User: My target is the YjcQ protein from Bacillales, possibly just one domain of it, and my binder is an antibody Fv.

Target: MISNVKKYIDQDDRYTALIKKVHKNPYIEAKDLLENISENDLTFYENAINQLTNEFIFVELTSQAGSTVESRVPKKIFIINPEVSDELDKIFS

Starting design: VH: QVQLQQSGPELVKPGASVKISCKASGYTFTNQHFNWVKQRPGQGLEWIGRIDRENGETNYSEKFKGKATLTADKSSSTAYMHLSSLTSVDSAVYFCARQENGKKASLALDYWGQGTSVTVSS VL: DILLTQSPAILSVSPGERVSLSCRASQSVDLFLHWYQQRTNGSPRPLIKYASELLSGIPSRFSGSGSGTDFTLNINSVESEDIADYFCQQTYKKRRTFGAGTKLELK

Backbone model:
Amino acid sequence: MISNVKKYIDQDDRYTALIKKVHKNPYIEAKDLLENISENDLTFYENAINQLTNEFIFVELTSQAGSTVESRVPKKIFIINPEVSDELDKIFS
Amino acid sequence: QVQLQQSGPELVKPGASVKISCKASGYTFTNQHFNWVKQRPGQGLEWIGRIDRENGETNYSEKFKGKATLTADKSSSTAYMHLSSLTSVDSAVYFCARQENGKKASLALDYWGQGTSVTVSS
Amino acid sequence: DILLTQSPAILSVSPGERVSLSCRASQSVDLFLHWYQQRTNGSPRPLIKYASELLSGIPSRFSGSGSGTDFTLNINSVESEDIADYFCQQTYKKRRTFGAGTKLELK
Repeated sequence: MISNVKKYIDQDDRYTALIKKVHKNPYIEAKDLLENISENDLTFYENAINQLTNEFIFVELTSQAGSTVESRVPKKIFIINPEVSDELDKIFS
Repeated sequence: QVQLQQSGPELVKPGASVKISCKASGYTFTNQHFNWVKQRPGQGLEWIGRIDRENGETNYSEKFKGKATLTADKSSSTAYMHLSSLTSVDSAVYFCARQENGKKASLALDYWGQGTSVTVSS
Repeated sequence: DILLTQSPAILSVSPGERVSLSCRASQSVDLFLHWYQQRTNGSPRPLIKYASELLSGIPSRFSGSGSGTDFTLNINSVESEDIADYFCQQTYKKRRTFGAGTKLELK
């Protein structure tokens, strides 16, 4: 049985890039996670974030940081589910 | 609304086995994780293990390896826990619990069954 | 396995009091600490996830704080319906663990 995270890494290099970015940058905000993504890939990455969260690879947290007029809505931030951290360390080593 | 319905109480003799069921109803997503928890009378909660209903992957507490076996049936949205070689210390209420899925996916145990009482008496 | 130590084991209070329940982990669990309430003869229900995120439908008198090893559940003004057992749970490791619980009772 292939692990859930390895399934996505083997499927498409864009999943690998996304997972690496969250792994290296815990608590990253969604807008920063999508920074410098080409317009042609944006729909893929937005869908991938939702999918990886539904699969319990990403953990979505709510942050009140940046409470200004423009950001009175709580912000979504992401980290890797700690259950898969050791496996990712092996894969990316 | 998600509901978890567990099978009824069990009264058994030492050395017997039991199989407890937990059926999820309401909204269901793929990749459901069913957790099982033991509570002896007047005592706290002990995590037994969990099963991913989609792929059958299991994780167990070390204490319950060899005691509990978790299985699931995709088509009926039902998870099962088999408890073997029962003794008096296995007399407890057993809960199933499930994590939330989808956009609100969470590692907390959001939904709990009503519990199944197992009594082991000679 | 990660040991969660809850204190006090029993806490006696009068209605309207502010209470704080402690949960301490034997090693860091980051924010992966959740709180549950269990009333007599009831199933547990989640109150707080990820140390401080209040679940929908839970009264605002409940709040949580902490990270790493030291966590607190607060009830700002205890009501009679809050009489229950309270458990913390970590999900930092695959092998989940619960604390032994704090029993909240009326004086």

How does this design sit on the target?

Advisor: The structures and binding effects described here are computed, not measured, and may be mistaken. H: and L: mark the binder's heavy and light chains, each numbered sequentially; residues without a prefix belong to the target.

H:His33, H:Gln99, H:Ala105 and H:Leu107 gather around Phe56, while L:Phe32, L:Tyr50 and L:Tyr92 cover a nonpolar patch formed by Val59, Leu61 and Pro82. H:Arg50 and L:Arg96 form salt bridges with Glu83. Hydrogen bonds reach Tyr27, Asn54, Glu55 and the backbone of Thr62. This is our initial working design, meaning the best so far, on which each mutant is built and against which it is judged.

User: H:Leu107 rests against Phe56, Val59 and Asn81, and L:Tyr50 against Val59 and Leu61. Does H:L107Q + L:Y50L strengthen the binder's hold on the target?

Advisor: No, predicted binding gets much weaker. No reliable bound structure emerges, so the new contacts are unknown. Glutamine brings a polar group to a mostly nonpolar patch and leucine lacks tyrosine's broad ring; either could be responsible.

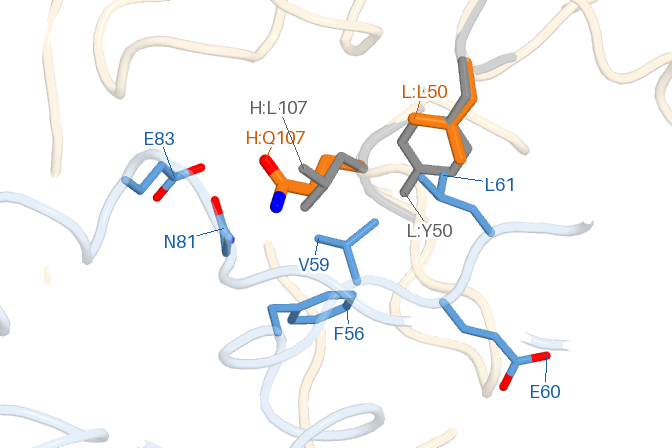
H:L107Q + L:Y50L overlaid on the earlier pose near Phe56, Val59, Leu61 and Asn81, with old side chains gray, new ones orange and target residues blue. Here and below, any dashes link polar atoms that lie close in one sampled model; the discussion ignores those that don't recur across predictions.

User: H:Glu100 only grazes Phe56, which H:Leu107 presses against. Gain, loss or no change from H:E100G + H:L107R?

Advisor: A large predicted loss, with no dependable placement of the binder. Arginine may put a charge against nonpolar side chains, and glycine may loosen CDR-H3, but the effects cannot be separated.

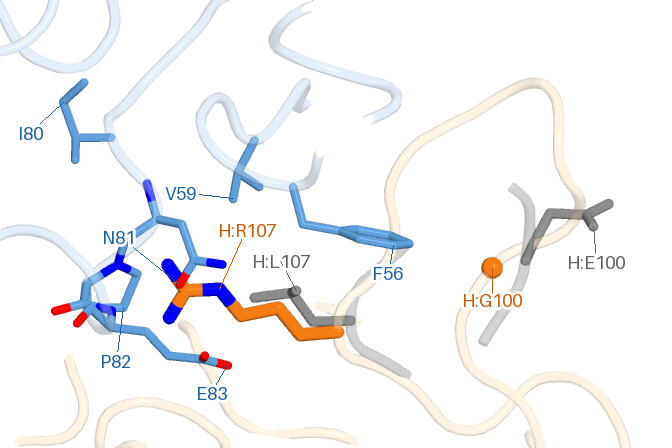
H:E100G + H:L107R overlaid on the earlier pose near Phe56, Val59 and Asn81.

User: Does L:Y50I alone, replacing the CDR-L2 ring over Val59 and Leu61, impair binding?

Advisor: Yes, predicted binding is badly impaired, and the docking becomes uncertain. Isoleucine is hydrophobic too, which suggests that this target strand needs the shape or reach of tyrosine.

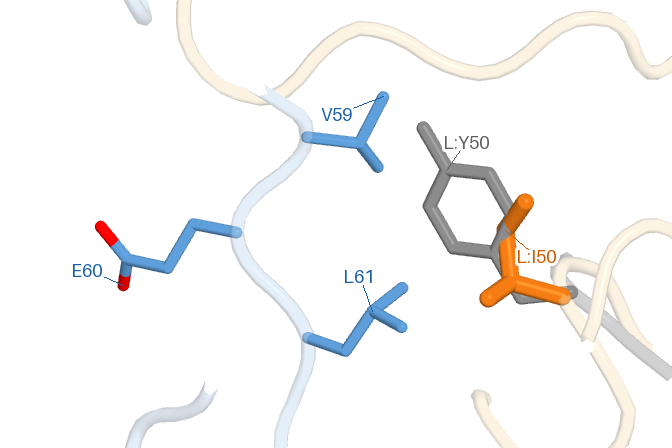
L:Y50I beside Val59, Glu60 and Leu61.

User: H:Arg50 in CDR-H2 pairs with Glu83. Is the H:R50L mutant going to bind worse?

Advisor: Yes, far worse by prediction, with no trustworthy pose. Leucine cannot form a salt bridge and probably leaves the target's carboxylate short of a partner.

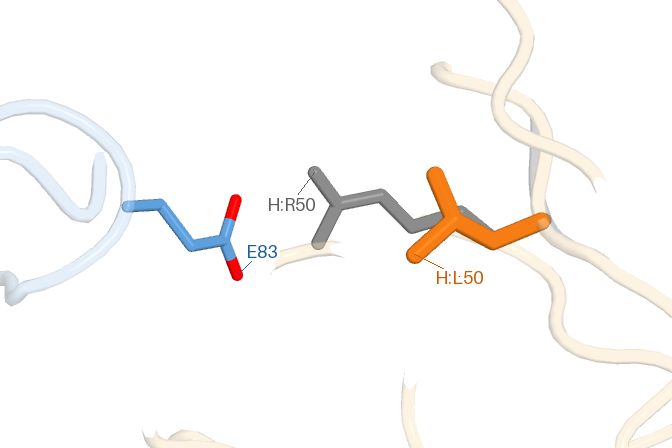
H:R50L overlaid on the earlier pose near Glu83.

User: H:Leu107 and L:Tyr50 both contact Val59. Might H:L107Y + L:Y50R be expected to bind more poorly?

Advisor: Yes, much poorer binding is expected, and the contacts cannot be resolved. Tyrosine may crowd the space by Phe56, while arginine brings charge to Val59 and Leu61. Losing L:Tyr50 was already costly alone, so this says little about H:Leu107.

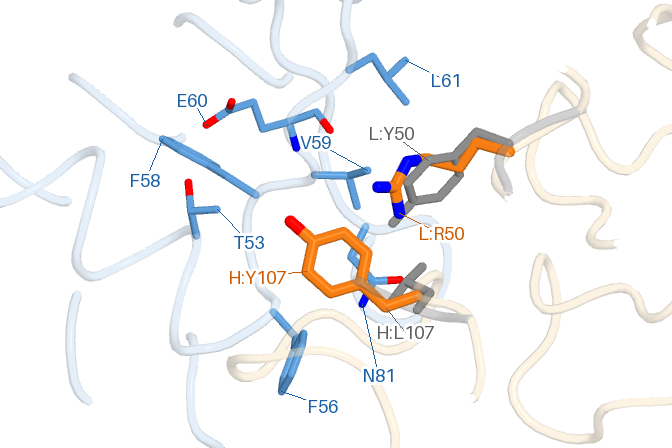
H:L107Y + L:Y50R overlaid on the earlier pose near Phe56, Val59 and Leu61.

User: H:Gln99, at the start of CDR-H3, leans on Phe56. Is H:Q99D a stronger binder than the working design?

Advisor: No, it is predicted to be far weaker and has no clear binding mode. Aspartate is shorter and charged, and is probably costly to shield from water beside a phenyl ring.

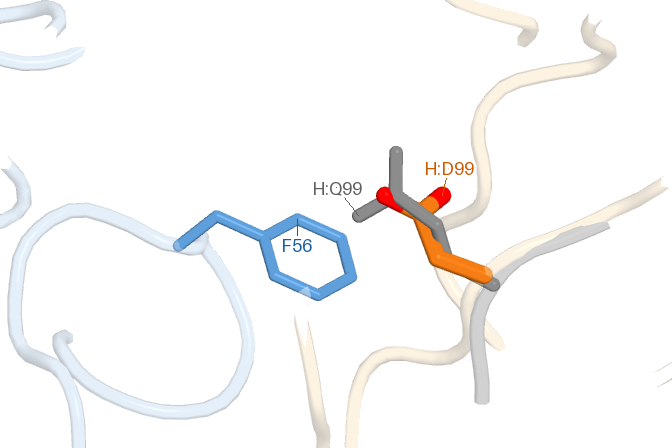
H:Q99D overlaid on the earlier pose near Phe56.

User: H:Ala105 in CDR-H3 nestles against Thr53 and Phe56. Does H:A105Q strengthen the binder's hold?

Advisor: No, computed binding gets much weaker. There is no reliable complex to inspect, but a long, polar side chain may not fit where a methyl group sits.

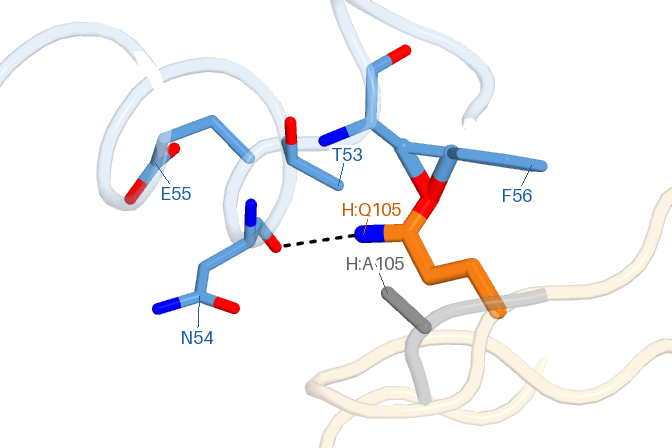
H:A105Q beside Thr53, Asn54, Glu55 and Phe56.

User: L:Glu53 in CDR-L2 touches Thr62 and hydrogen-bonds to its backbone. Gain, loss or no change from L:E53T?

Advisor: A large loss is predicted, leaving the binder's position in doubt. Threonine probably cannot reach the backbone as glutamate's carboxylate does.

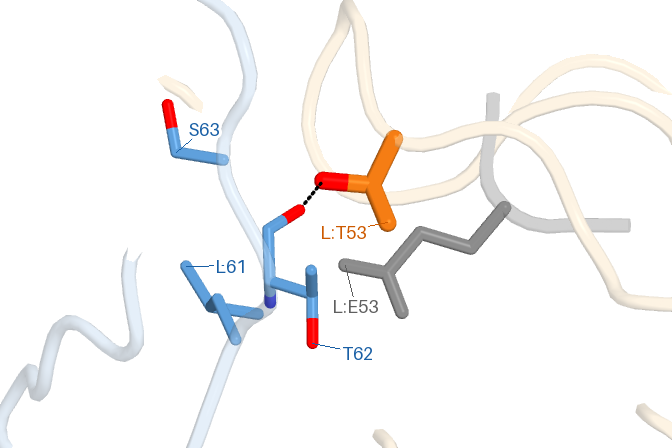
L:E53T beside Leu61, Thr62 and Ser63.

User: L:Arg96 in CDR-L3 makes the other salt bridge to Glu83. Does L:R96S impair binding?

Advisor: Yes, modelled binding is severely impaired, without a convincing pose. Serine gives up both charge and bulk, and either could matter.

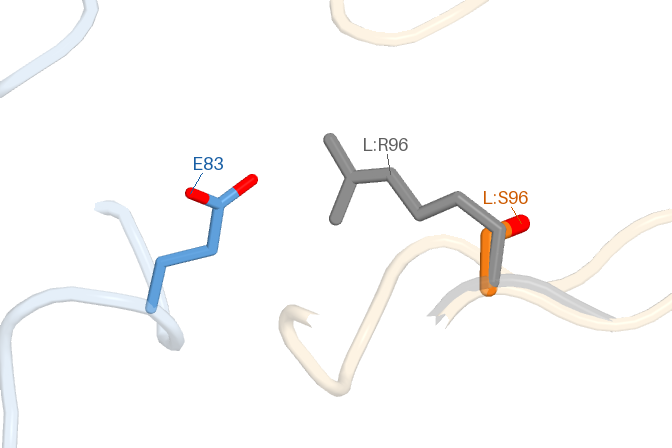
L:R96S overlaid on the earlier pose near Glu83.

User: L:Asp30 in CDR-L1 hydrogen-bonds to Tyr27. Is L:D30G + L:R96S, which also changes that Glu83 partner, going to bind worse?

Advisor: Yes, it is predicted to be far worse than the working design, and its contacts are uncertain. Glycine has no side chain to offer Tyr27, but L:R96S alone could account for the result.

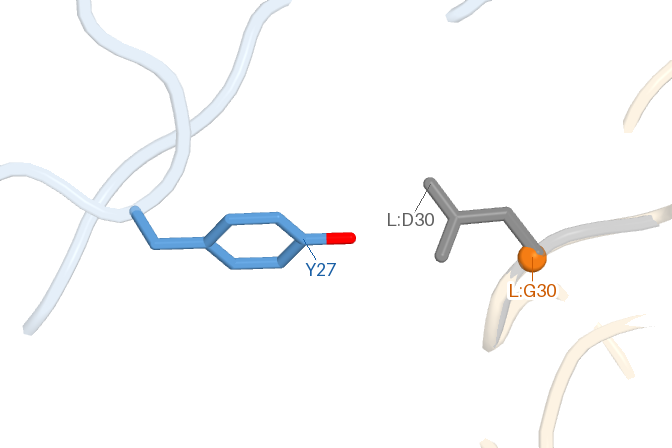
L:D30G overlaid on the earlier pose near Tyr27.

User: L:Lys94 in CDR-L3 lies against Glu83. Might L:K94I be expected to bind more poorly?

Advisor: Yes, far poorer binding is expected, with no settled docking. Even without a salt bridge, a flexible, positive lysine probably suits this acidic spot better than a branched hydrocarbon.

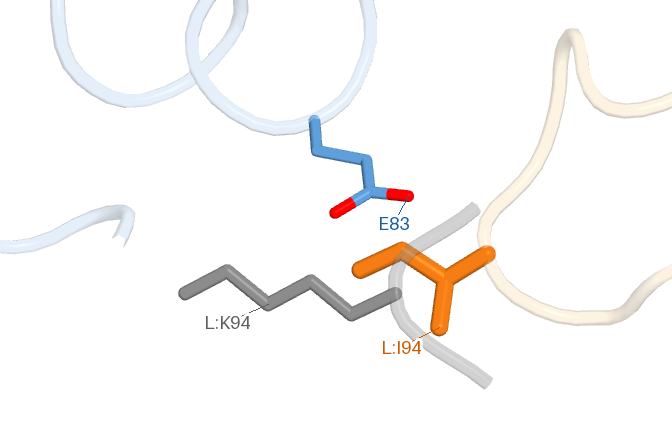
L:K94I beside Glu83.

User: L:Leu31 in CDR-L1 just brushes Tyr27 and Leu61. Is L:L31F a stronger binder than the working design?

Advisor: No, much weaker in the prediction. The new ring does lie against Tyr27, so the contacts do not readily explain the drop. The starting sequence is still the working design.

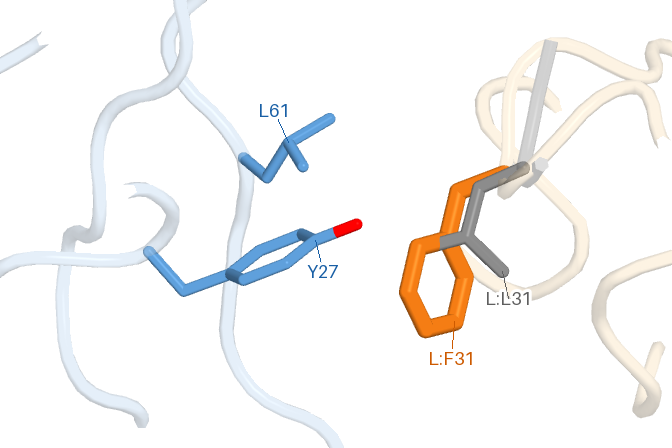
L:L31F beside Tyr27 and Leu61.

User: In CDR-H3, H:Lys104 has no lasting target contact, while H:Ala105 meets Thr53 and Phe56. Does H:K104P + H:A105P strengthen the binder's hold?

Advisor: Yes, it strengthens predicted binding, and both swaps enter the working design. H:Pro104 now rests on Glu60, and H:Pro105 keeps the contacts with Thr53 and Phe56. The gain comes although H:Gly102 loses its backbone hydrogen bond to Asn54 and H:Leu107 loses its packing against Val59 and Asn81. Proline restricts the backbone, so the pair may hold the loop in a shape suited to binding, though neither swap can be credited alone.

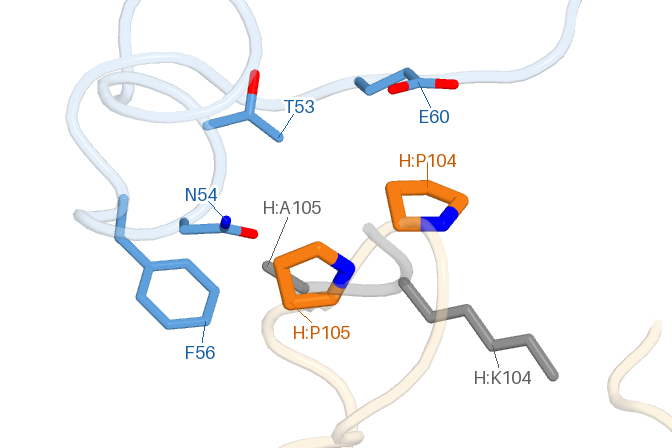
H:K104P + H:A105P beside Thr53, Asn54, Phe56 and Glu60.

User: With H:Pro105 now against Thr53 and Phe56, is it gain, loss or no change from H:P105T?

Advisor: A large predicted loss, and the complex is no longer well defined. Together with the glutamine result, this suggests that the site prefers a compact, nonpolar residue. Proline's backbone restraint may also contribute.

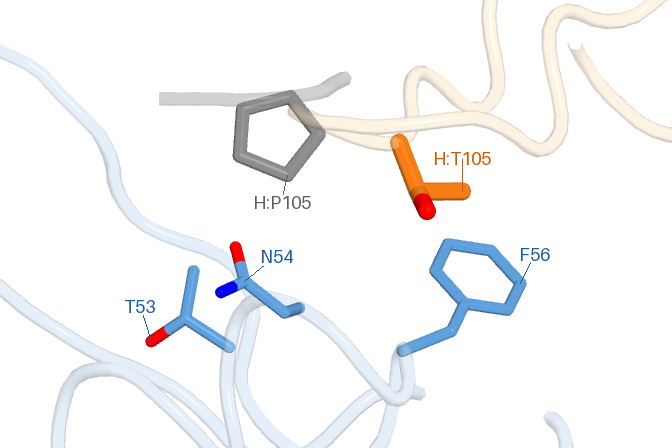
H:P105T beside Thr53, Asn54 and Phe56.

User: Does L:D30E, lengthening the side chain that hydrogen-bonds to Tyr27, impair binding?

Advisor: No, it improves predicted binding and joins the working design. L:Glu30 hydrogen-bonds to the same Tyr27, so the contacts alone do not explain the gain. The extra methylene may let the carboxylate reach its partner with less strain.

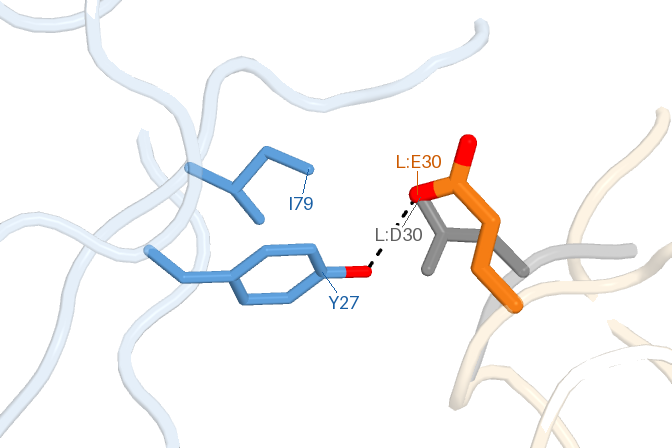
L:D30E beside Tyr27 and Ile79.

User: L:Glu53 now lies along Leu61 and Thr62, still bonded to the latter's backbone, and L:Lys94 touches Glu83. Is L:E53S + L:K94N going to bind worse?

Advisor: Yes, far worse by prediction. L:Ser53 loses the hydrogen bond and hardly reaches Thr62, while L:Asn94 still touches Glu83 but carries no charge. Both changes plausibly hurt, in line with the single swaps at these positions, but their shares are unknown.

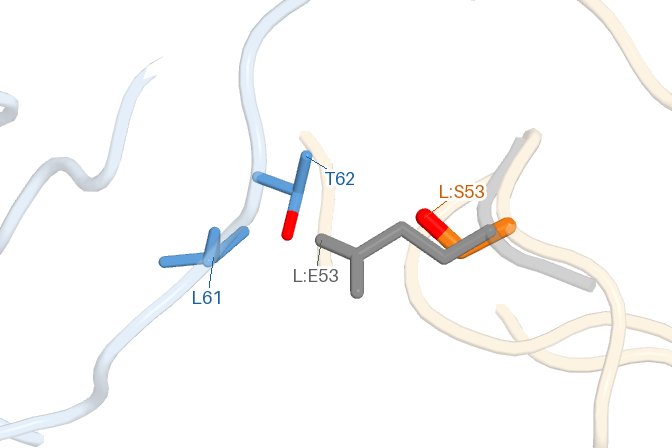
L:E53S beside Leu61 and Thr62.

User: H:Glu100 skims Phe56, and L:Glu30 hydrogen-bonds to Tyr27. Might H:E100D + L:E30G be expected to bind more poorly?

Advisor: Yes, poorer binding is expected. H:Asp100 remains only marginally in touch with Phe56, while L:Gly30 loses the hydrogen bond and scarcely meets Tyr27. That lost bond is a plausible cause, although the heavy-chain swap could contribute.

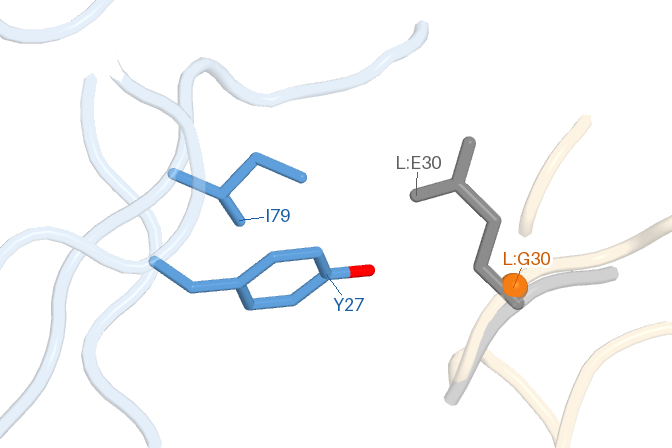
L:E30G beside Tyr27 and Ile79.

User: H:Gln99 now only grazes Phe56, and L:Arg96 still pairs with Glu83. Is H:Q99L + L:R96H a stronger binder than the working design?

Advisor: No, it is predicted to be about equivalent, so neither swap is kept. H:Leu99 sits against Phe56, while L:His96 has no consistent target contact. Better nonpolar packing may offset the lost salt bridge, or histidine may preserve useful bulk that serine lacks.

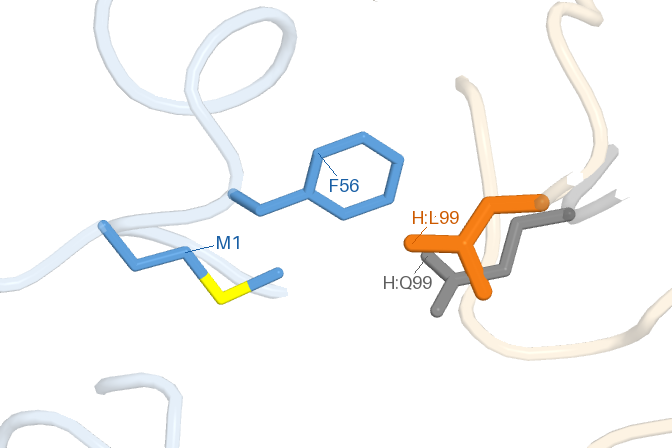
H:Q99L beside Met1 and Phe56.

User: Which design is best overall?

Advisor: The one carrying H:K104P + H:A105P + L:D30E. It is predicted to bind far better than the start, and its interface is modelled with confidence.

Final design: VH: QVQLQQSGPELVKPGASVKISCKASGYTFTNQHFNWVKQRPGQGLEWIGRIDRENGETNYSEKFKGKATLTADKSSSTAYMHLSSLTSVDSAVYFCARQENGKPPSLALDYWGQGTSVTVSS VL: DILLTQSPAILSVSPGERVSLSCRASQSVELFLHWYQQRTNGSPRPLIKYASELLSGIPSRFSGSGSGTDFTLNINSVESEDIADYFCQQTYKKRRTFGAGTKLELK

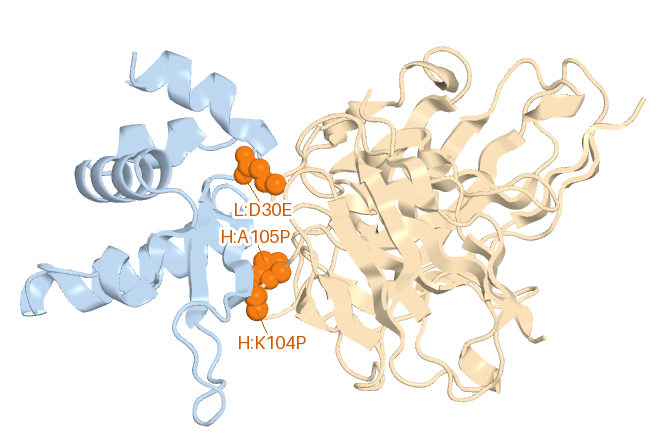
The whole final complex, with the target pale blue, the binder pale orange and the side chains changed by H:K104P + H:A105P + L:D30E as orange spheres.

User: What does this target want from a binder?

Advisor: The predictions favor closely fitted nonpolar contacts supported by polar side chains with enough reach. In CDR-H3, that means H:Pro104 and H:Pro105 together against Glu60, Thr53 and Phe56. H:Leu107 also meets Phe56, though its role is never isolated. The aromatic rings of L:Phe32, L:Tyr50 and L:Tyr92 cover Val59, Leu61, Ile79 and Pro82, with only L:Tyr50 probed by swaps.

Around these, they favor glutamate at L:30 for Tyr27 and at L:53 for the Thr62 backbone, and positive side chains at H:50, L:94 and L:96 around Glu83. The L:Arg96 salt bridge appears dispensable when histidine replaces it alongside H:Leu99.

They argue against polar side chains at H:105, aspartate at H:99, a shorter residue at L:53, phenylalanine at L:31, giving up the L:Tyr50 ring, and trading the positive charges beside Glu83 for hydrocarbon side chains or serine.